# A helical minibinder against a DNA polymerase V subunit

Let's begin with an arginine. It is the only positively charged residue in our site, and it sits on a strand beside a largely hydrophobic patch. The target is the autoproteolytic subunit of the translesion error-prone DNA polymerase V from Pseudomonas.

Target sequence: MNSISVIGRIRVEPASGLLPVFTSRLSCGFPSPAEDLIEEMSSLDDIAVANPPATYLVRSGGDSMIDAGIWPNDVIVVDRSKKAVNRSIVVAIHEGEFVCKRLVIAGDVVLLCPENTSYSPIVIADKESLIIWGVCTFNLHRLCPV

Our starting binder has 80 residues: SKVEKLEKLFELALKKVKDEEDKAELFYVYFEWAKKAYLNKGDKEALLKLYEFMKKYPEFFKEEQEEELRELLEEVRRSQ

Predicted complex (target, then binder):
């Protein structure tokens, strides 16, 4: 079963949608007034999308990354222009399917490791056959029911 | 068992690796996996197998990992 699916590509021309960024940490009260606490305006794209032309949204289809905070049906921001390094969370193509795993590089040994101990690491026998599709940079987890 | 299969996988990977830092990375990955199996799912067997693996390859574990494992094993003993 596919563990993720690509939702779409980030637009080169992001939509307008500036939101205030509050500087105070939430503690025992609310910011008051809101004007005193706003340092800047930003969009969700400005926060989460460093390179829009190379960025895609993918939907997590499984729970193999749950210990990294990626739940089923989460939306993952994936940057295809970033170079994967040791311990990057990546989208890779494995046996013809997109999978989300933690990349482990130890010399000539490469592993695709789940972040769920119900699943086993995958040893990549031929390093040149590994296709890293992109690097996961943000995860959007819905906190409020629809 | 999954724990036995995983142990064999890491043993084979270690035979391919020459550099001490790369070996330490593989031991770190295995250590964290087994620790999480215990902490997140109560898998005491994973922790005991980690201890056995550490005794086979003591030179690749850091002092902090050894102490952490001893503390977790003491926890398992008290819960018996």
């Amino acid at each position: 079963m596919n563990s993720i699916s690509v939702i779409g590509r980030i637009r080169v021309e992001p939509a307008s949608g500036l939101l205030p960024v509050f500087t105070s940490r939430l503690s025992c009260g609310f910011p008051s007034p809101a004007e005193d606490l706003i340092e800047e305006m930003s969009s969700l794209d400005d926060i989460a999308v460093a390179n829009p032309p190379a960025t895609y949204l993918v939907r997590s289809g499984g729970d193999s990354m749950i210990d990294a905070g990626i739940w089923p049906n989460d939306v993952i921001v994936v940057d295809r222009s970033k170079k994967a390094v040791n311990r990057s969370i990546v989208v890779a193509i494995h046996e013809g399917e997109f999978v989300c795993k933690r990349l482990v590089i130890a010399g000539d040994v490469v592993l695709l490791c789940p972040e769920n101990t119900s699943y086993s690491p995958i040893v990549i026998a031929d390093k040149e056959s590994l296709i890293i599709w992109g690097v996961c940079t943000f995860n959007l987890h819905r906190l409020c029911p629809v | 068992s999954k724990v036995e299969k995983l142990e064999k996988l890491f043993e084979l990977a270690l035979k391919k690796v020459k550099d001490e830092e790369d070996k330490a990375e593989l031991f770190y990955v295995y250590f964290e996996w087994a620790k999480k199996a215990y902490l997140n799912k109560g898998d005491k067997e994973a922790l005991l197998k980690l201890y056995e693996f550490m005794k086979k390859y003591p030179e690749f574990f850091k002092e902090e990992q050894e102490e952490e494992l001893r503390e977790l094993l003491e926890e398992v003993r008290r819960s018996q």

The arginine is the target's R87, and the binder's second helix reaches across it toward the target's D67 and its loop from P114 to S118. The first helix lies along the target's V109, L111, P121 and V123.

Every structure and every shift in binding here comes from computation, with no measurement behind it. We compare each mutant with the parent sequence, meaning the best design so far. Mutations always refer to the binder.

## L26W

L26W underperforms badly in silico. In the parent sequence, this helix 2 leucine rests against the target's A106. With tryptophan, no reliable complex emerges, so we can only suspect that the ring is too bulky.

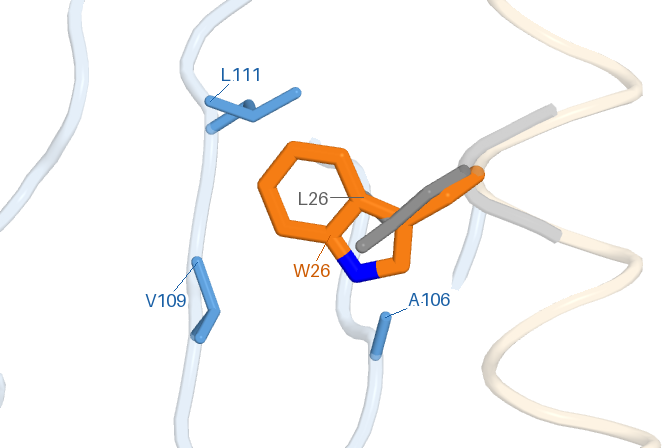
L26W beside target A106, V109 and L111, with the old side chain gray, the new one orange and target residues blue. Only one of the repeated predictions is pictured each time, with dashes for its possible hydrogen bonds; the text counts only contacts that most of the models share.

## K2M

K2M is expected to enhance affinity greatly. The lysine, at the start of helix 1, hydrogen-bonds to the backbone of target S118, whereas methionine lies against Y119 and S120. The binder's L9 also gains target L111 and P121, and its E25 packs against N86. A flexible nonpolar chain probably seats the helix better. This mutant becomes the parent sequence.

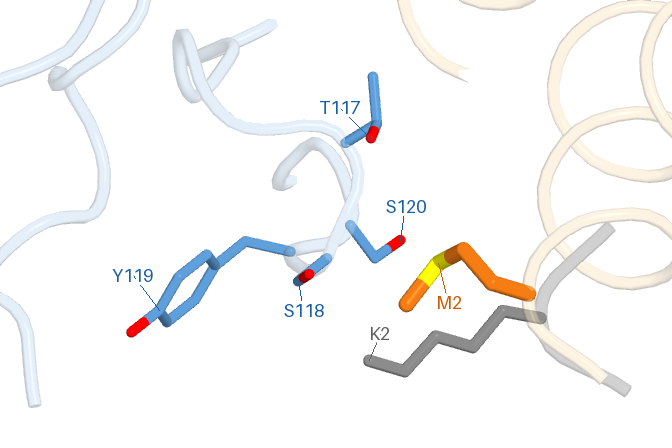
K2M with target T117, S118, Y119 and S120.

## F10W, D22S and E25M

Together, F10W, D22S and E25M underperform by a wide margin in silico. Tryptophan keeps target L111 and adds P121, while serine keeps the backbone hydrogen bond to G107 but packs less. Methionine gives up the glutamate's salt bridge to target R87 and hydrogen bond to N86, and the binder's L9 and A13 lose contacts too. The missing charge pair is a plausible cause, though nothing isolates it.

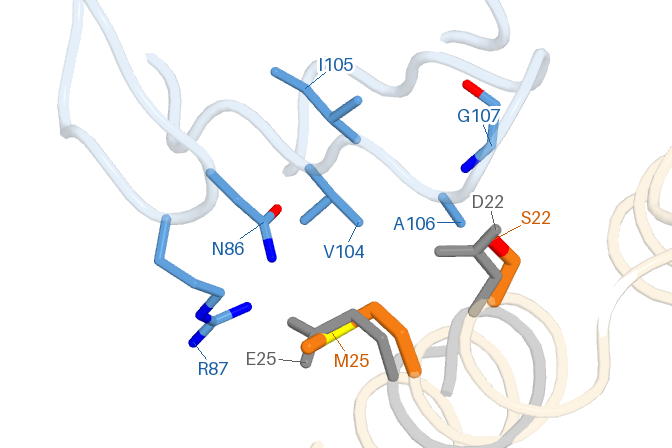
E25M and D22S near target N86, R87, A106 and G107.

## M2K, A34V and Y38F

We expect a large reduction in affinity from M2K, A34V and Y38F. Lysine returns to the backbone of target S118, and the binder's L9 lets go of L111. Positions 34 and 38 have no lasting target contact before or after. Undoing K2M could explain the result, although the other mutations may contribute.

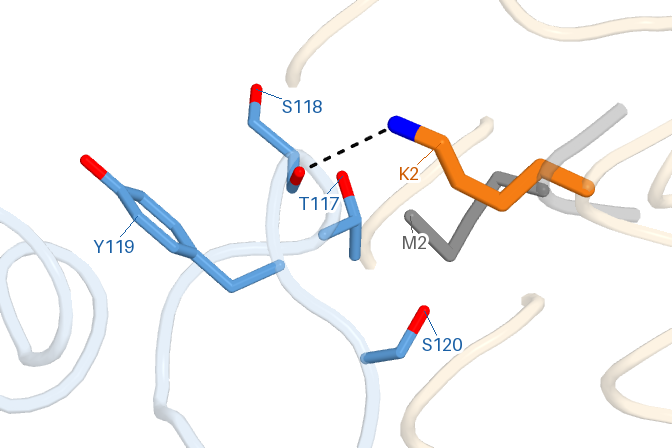
M2K with target T117, S118, Y119 and S120.

## L9Y

In silico, L9Y falls far short of the parent sequence. This helix 1 leucine touches target L111, P121 and V123. Tyrosine loses P121, and the binder's A13 loses V109, suggesting that the larger ring disturbs how the helix sits.

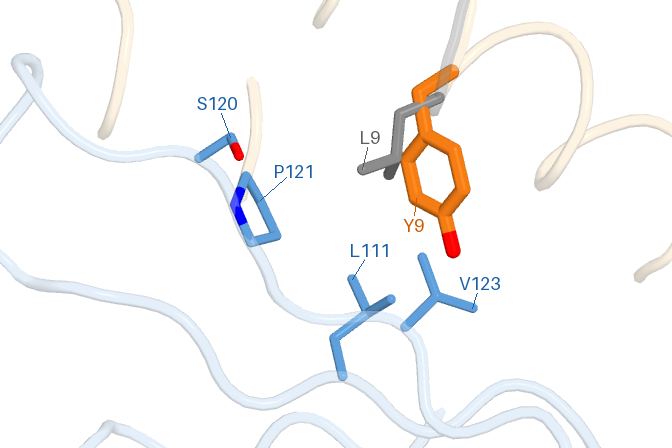
L9Y among target L111, S120, P121 and V123.

## K36R

K36R leaves predicted affinity about the same. On helix 2, lysine forms a salt bridge with target E115, and arginine's broader charged group reaches D67 as well. The extra pairing brings no evident gain, perhaps because water competes for these charges. We keep lysine.

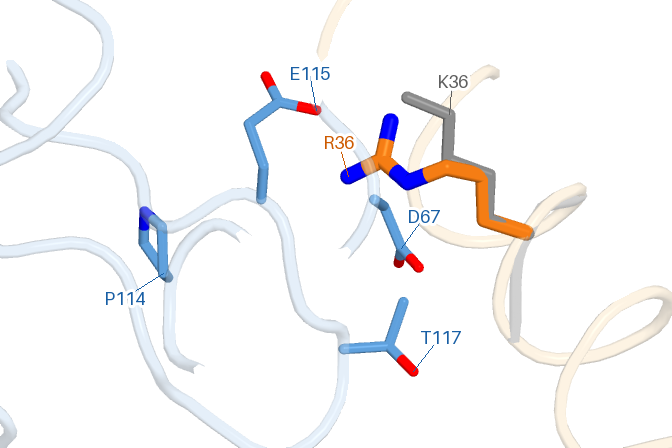
K36R with target D67, P114, E115 and T117.

## A13K, D22N and A37L

The combination of A13K, D22N and A37L is expected to reduce affinity sharply. Lysine still touches target V109, asparagine still bonds to the G107 backbone, and leucine still meets T117. The binder's W33 gains contacts, but its M2 loses target Y119 and its L9 loses L111 and P121. Replacing small alanines may shift the binder, though we cannot blame one mutation.

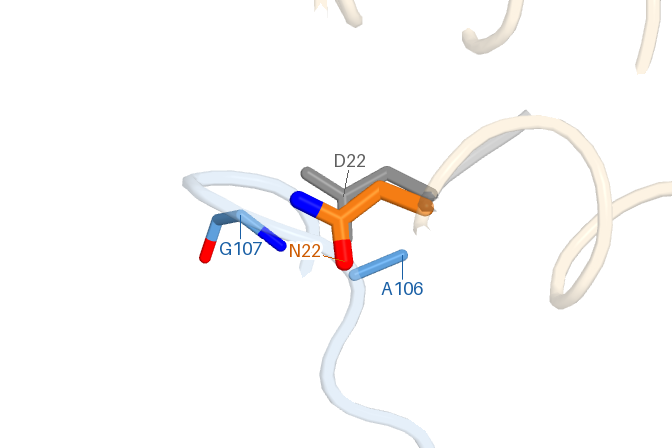
D22N beside target A106 and G107.

## V29T, E32D and K36R

With V29T, E32D and K36R, the mutant outperforms the parent sequence in silico. Threonine trades valine's packing against target V104 for a hydrogen bond to R87. Aspartate sits near target E115, a like-charge pairing where glutamate had no steady contact. Arginine bridges target D67 and E115 and touches T117. Since K36R alone was neutral, the gain probably needs at least one of the others. All three join the parent sequence.

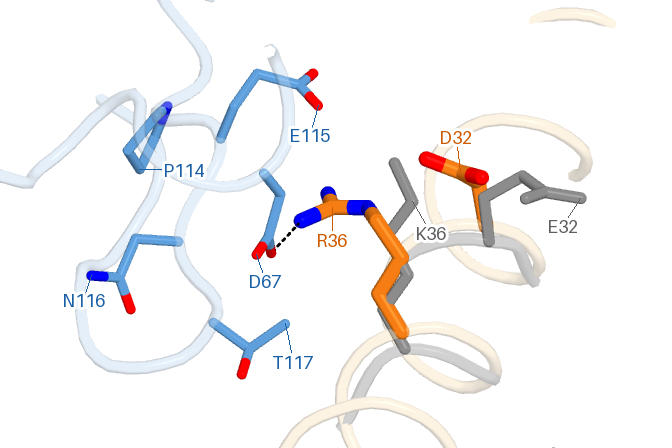
K36R and E32D near target D67, E115 and T117.

## L6M

Predicted affinity holds steady with L6M. Both nonpolar side chains reach from helix 1 to target P121, so they appear interchangeable. The binder's W33 adds a hydrogen bond to the T117 backbone without evident benefit, and leucine stays.

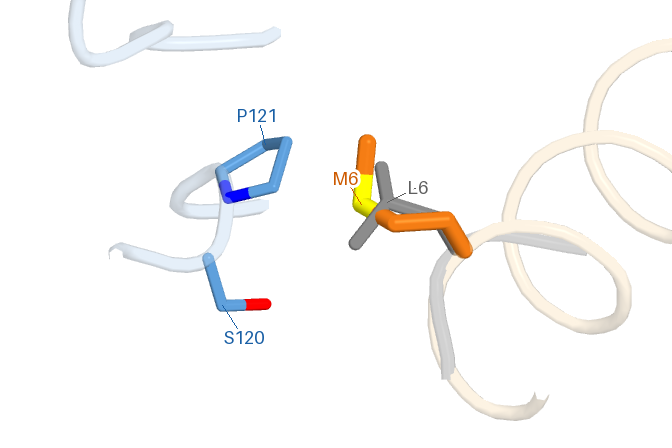
L6M beside target S120 and P121.

## K5A, L6M and E67A

K5A, L6M and E67A perform on a par with the parent sequence in silico. The lysine only grazes target S120, and alanine drops that contact. Methionine again covers target P121, while the binder's position 67, on helix 4, has no steady contact either way. Little changes at the interface, and we carry nothing forward.

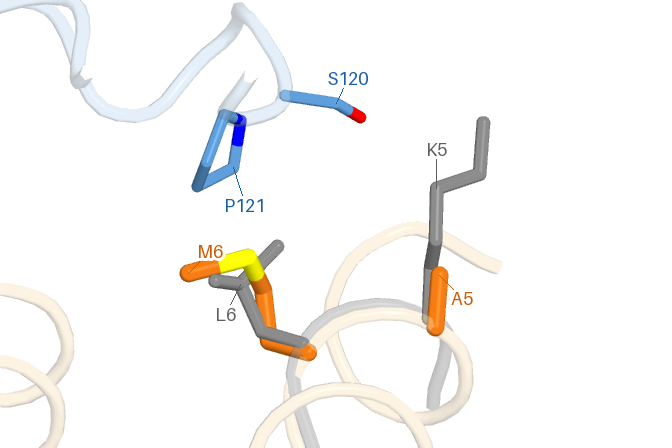
L6M and K5A near target S120 and P121.

## N40K

N40K is expected to leave affinity essentially unchanged. Late in helix 2, asparagine hydrogen-bonds to target D67. Lysine merely rests against it, forming no salt bridge despite the opposite charge. We retain asparagine.

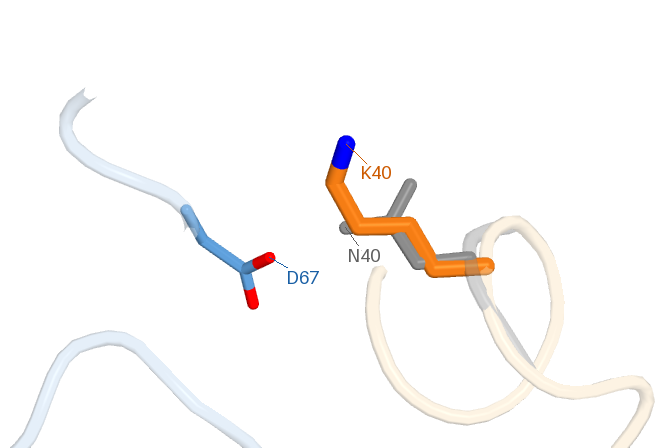
N40K beside target D67.

## K5H, D22P and E25K

A steep drop in affinity is predicted for K5H, D22P and E25K. Histidine gains a hydrogen bond to target S120, but proline cannot keep the one to G107. Lysine loses the bonds to target N86 and R87 and brings positive charge toward that arginine. The binder's T29 loses R87 as well. Charge reversal is a likely contributor, though it is not tested alone.

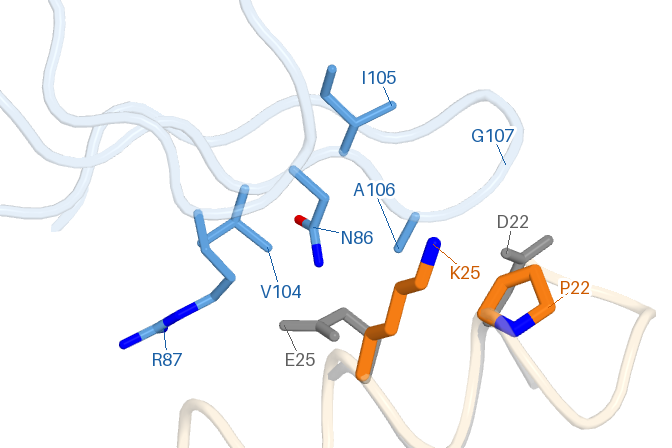
E25K and D22P near target N86, R87, A106 and G107.

## W33Y

W33Y underperforms in silico. The helix 2 tryptophan leans on target T117. Tyrosine keeps that contact, adds P121 and hydrogen-bonds to the backbone of T117 and Y119, while the binder's L9 loses L111. The new bonds may not repay the smaller ring and that lost packing.

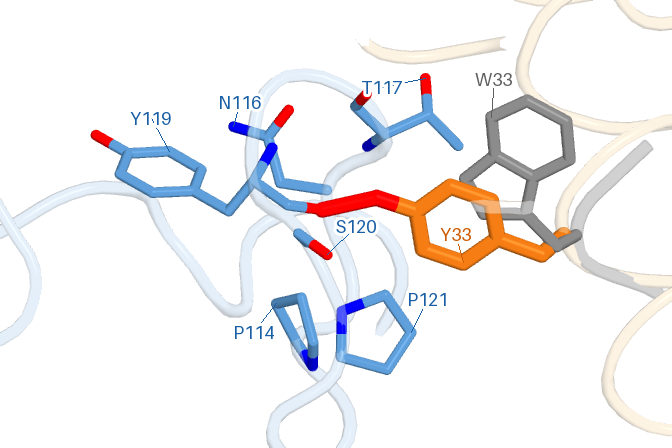
W33Y with target T117, Y119, S120 and P121.

## N40H

We see no clear change in predicted affinity with N40H. Histidine preserves the hydrogen bond to target D67 and adds some packing. Taken with N40K, this suggests a tolerant position, and the parent sequence stands.

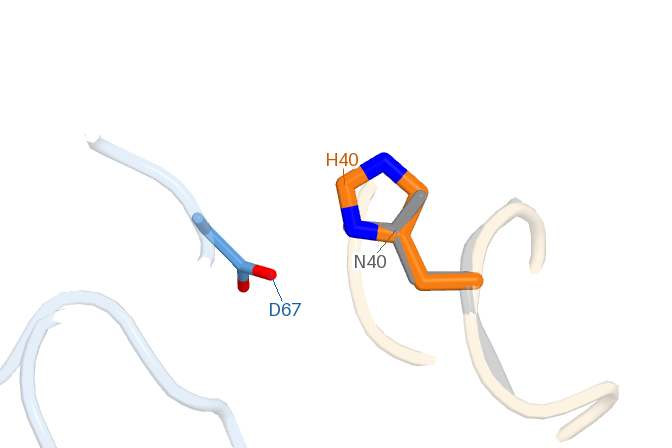
N40H beside target D67.

## V17M, D22Q and A37S

V17M, D22Q and A37S underperform severely in silico. In the parent sequence, the loop valine touches target V109, the aspartate meets A106 and G107, and the alanine meets T117. The mutant has no dependable placement, so contacts cannot tell us which mutation matters.

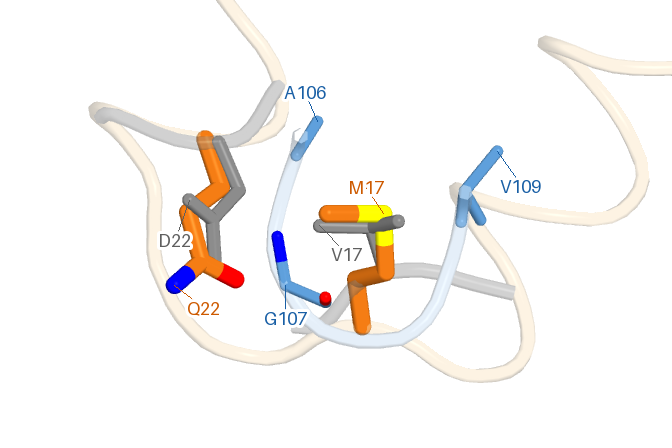
D22Q and V17M near target A106, G107 and V109.

## A37P

A37P is expected to reduce affinity substantially. Alanine sits against target T117, which proline hardly reaches. The binder's W33 gains contacts, but its K41 loses hydrogen bonds to target N116 and S118. Proline cannot donate a backbone hydrogen bond, so it probably distorts helix 2.

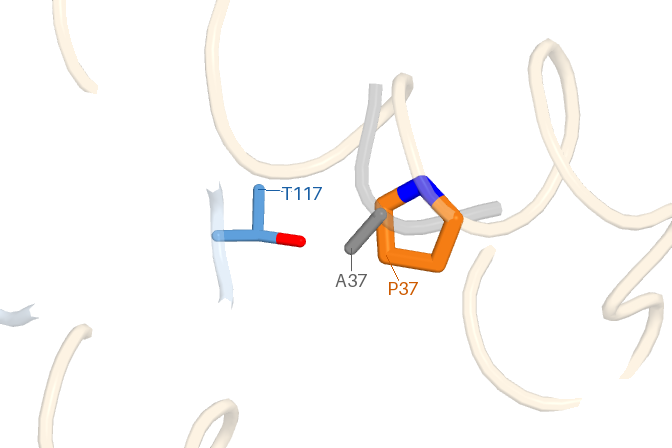
A37P beside target T117.

## L26F, Y28R and R36K

The mutant carrying L26F, Y28R and R36K heavily underperforms in silico. The original residues touch target A106, R87 and the D67/E115 pair, respectively. The new complex is too uncertain to read. Bulk at position 26 and an arginine facing R87 are both suspects.

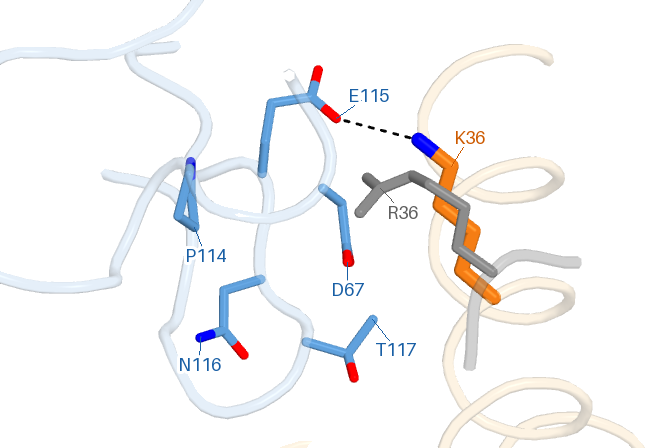
R36K with target D67, P114, E115 and T117.

## K41P

Expected affinity is reduced by K41P. At the end of helix 2, lysine hydrogen-bonds to target N116 and S118. Proline offers neither bond and only brushes T117, while the binder's N40 loses D67. Those losses probably explain the decline.

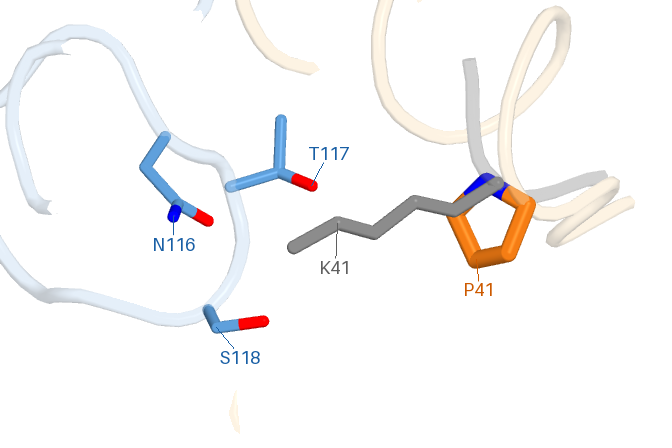
K41P with target N116, T117 and S118.

## What this target wants

Our best design carries K2M, V29T, E32D and K36R. It far outperforms the starting binder in silico, and its interface is confidently predicted.

Final sequence: SMVEKLEKLFELALKKVKDEEDKAELFYTYFDWAKRAYLNKGDKEALLKLYEFMKKYPEFFKEEQEEELRELLEEVRRSQ

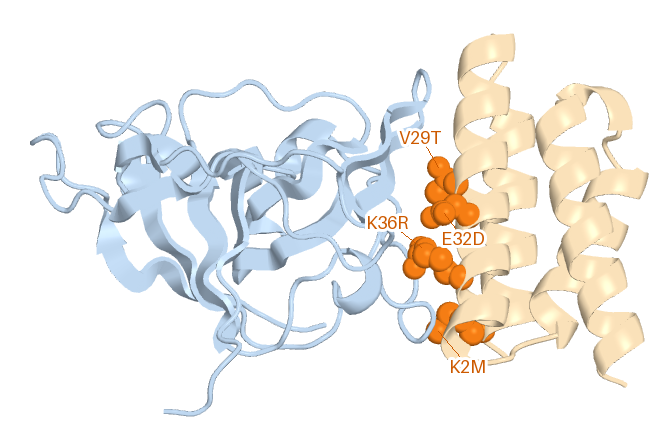
The final complex, with the target pale blue, the binder pale orange and side chains that differ from the start as orange spheres.

Along helix 1, the predictions favor nonpolar packing: methionine at position 2 against target Y119 and S120, leucine or methionine at 6 against P121, and leucine at 9 across L111, P121 and V123. The binder's F10, A13 and V17 complete that surface.

On helix 2, they favor leucine at 26 beside target A106, and tryptophan at 33 and alanine at 37 against T117. Target R87 is met by the binder's E25, Y28 and T29, and G107 by its D22, though these preferences rest on combined mutations. Positive charge at 36 complements target E115, lysine at 41 holds N116 and S118, and position 40 accepts several polar side chains.

The predictions argue against large rings at 9 or 26, proline at 37 or 41 and, less certainly, positive charge facing R87. They also caution us that extra hydrogen bonds or salt bridges need not make a better design.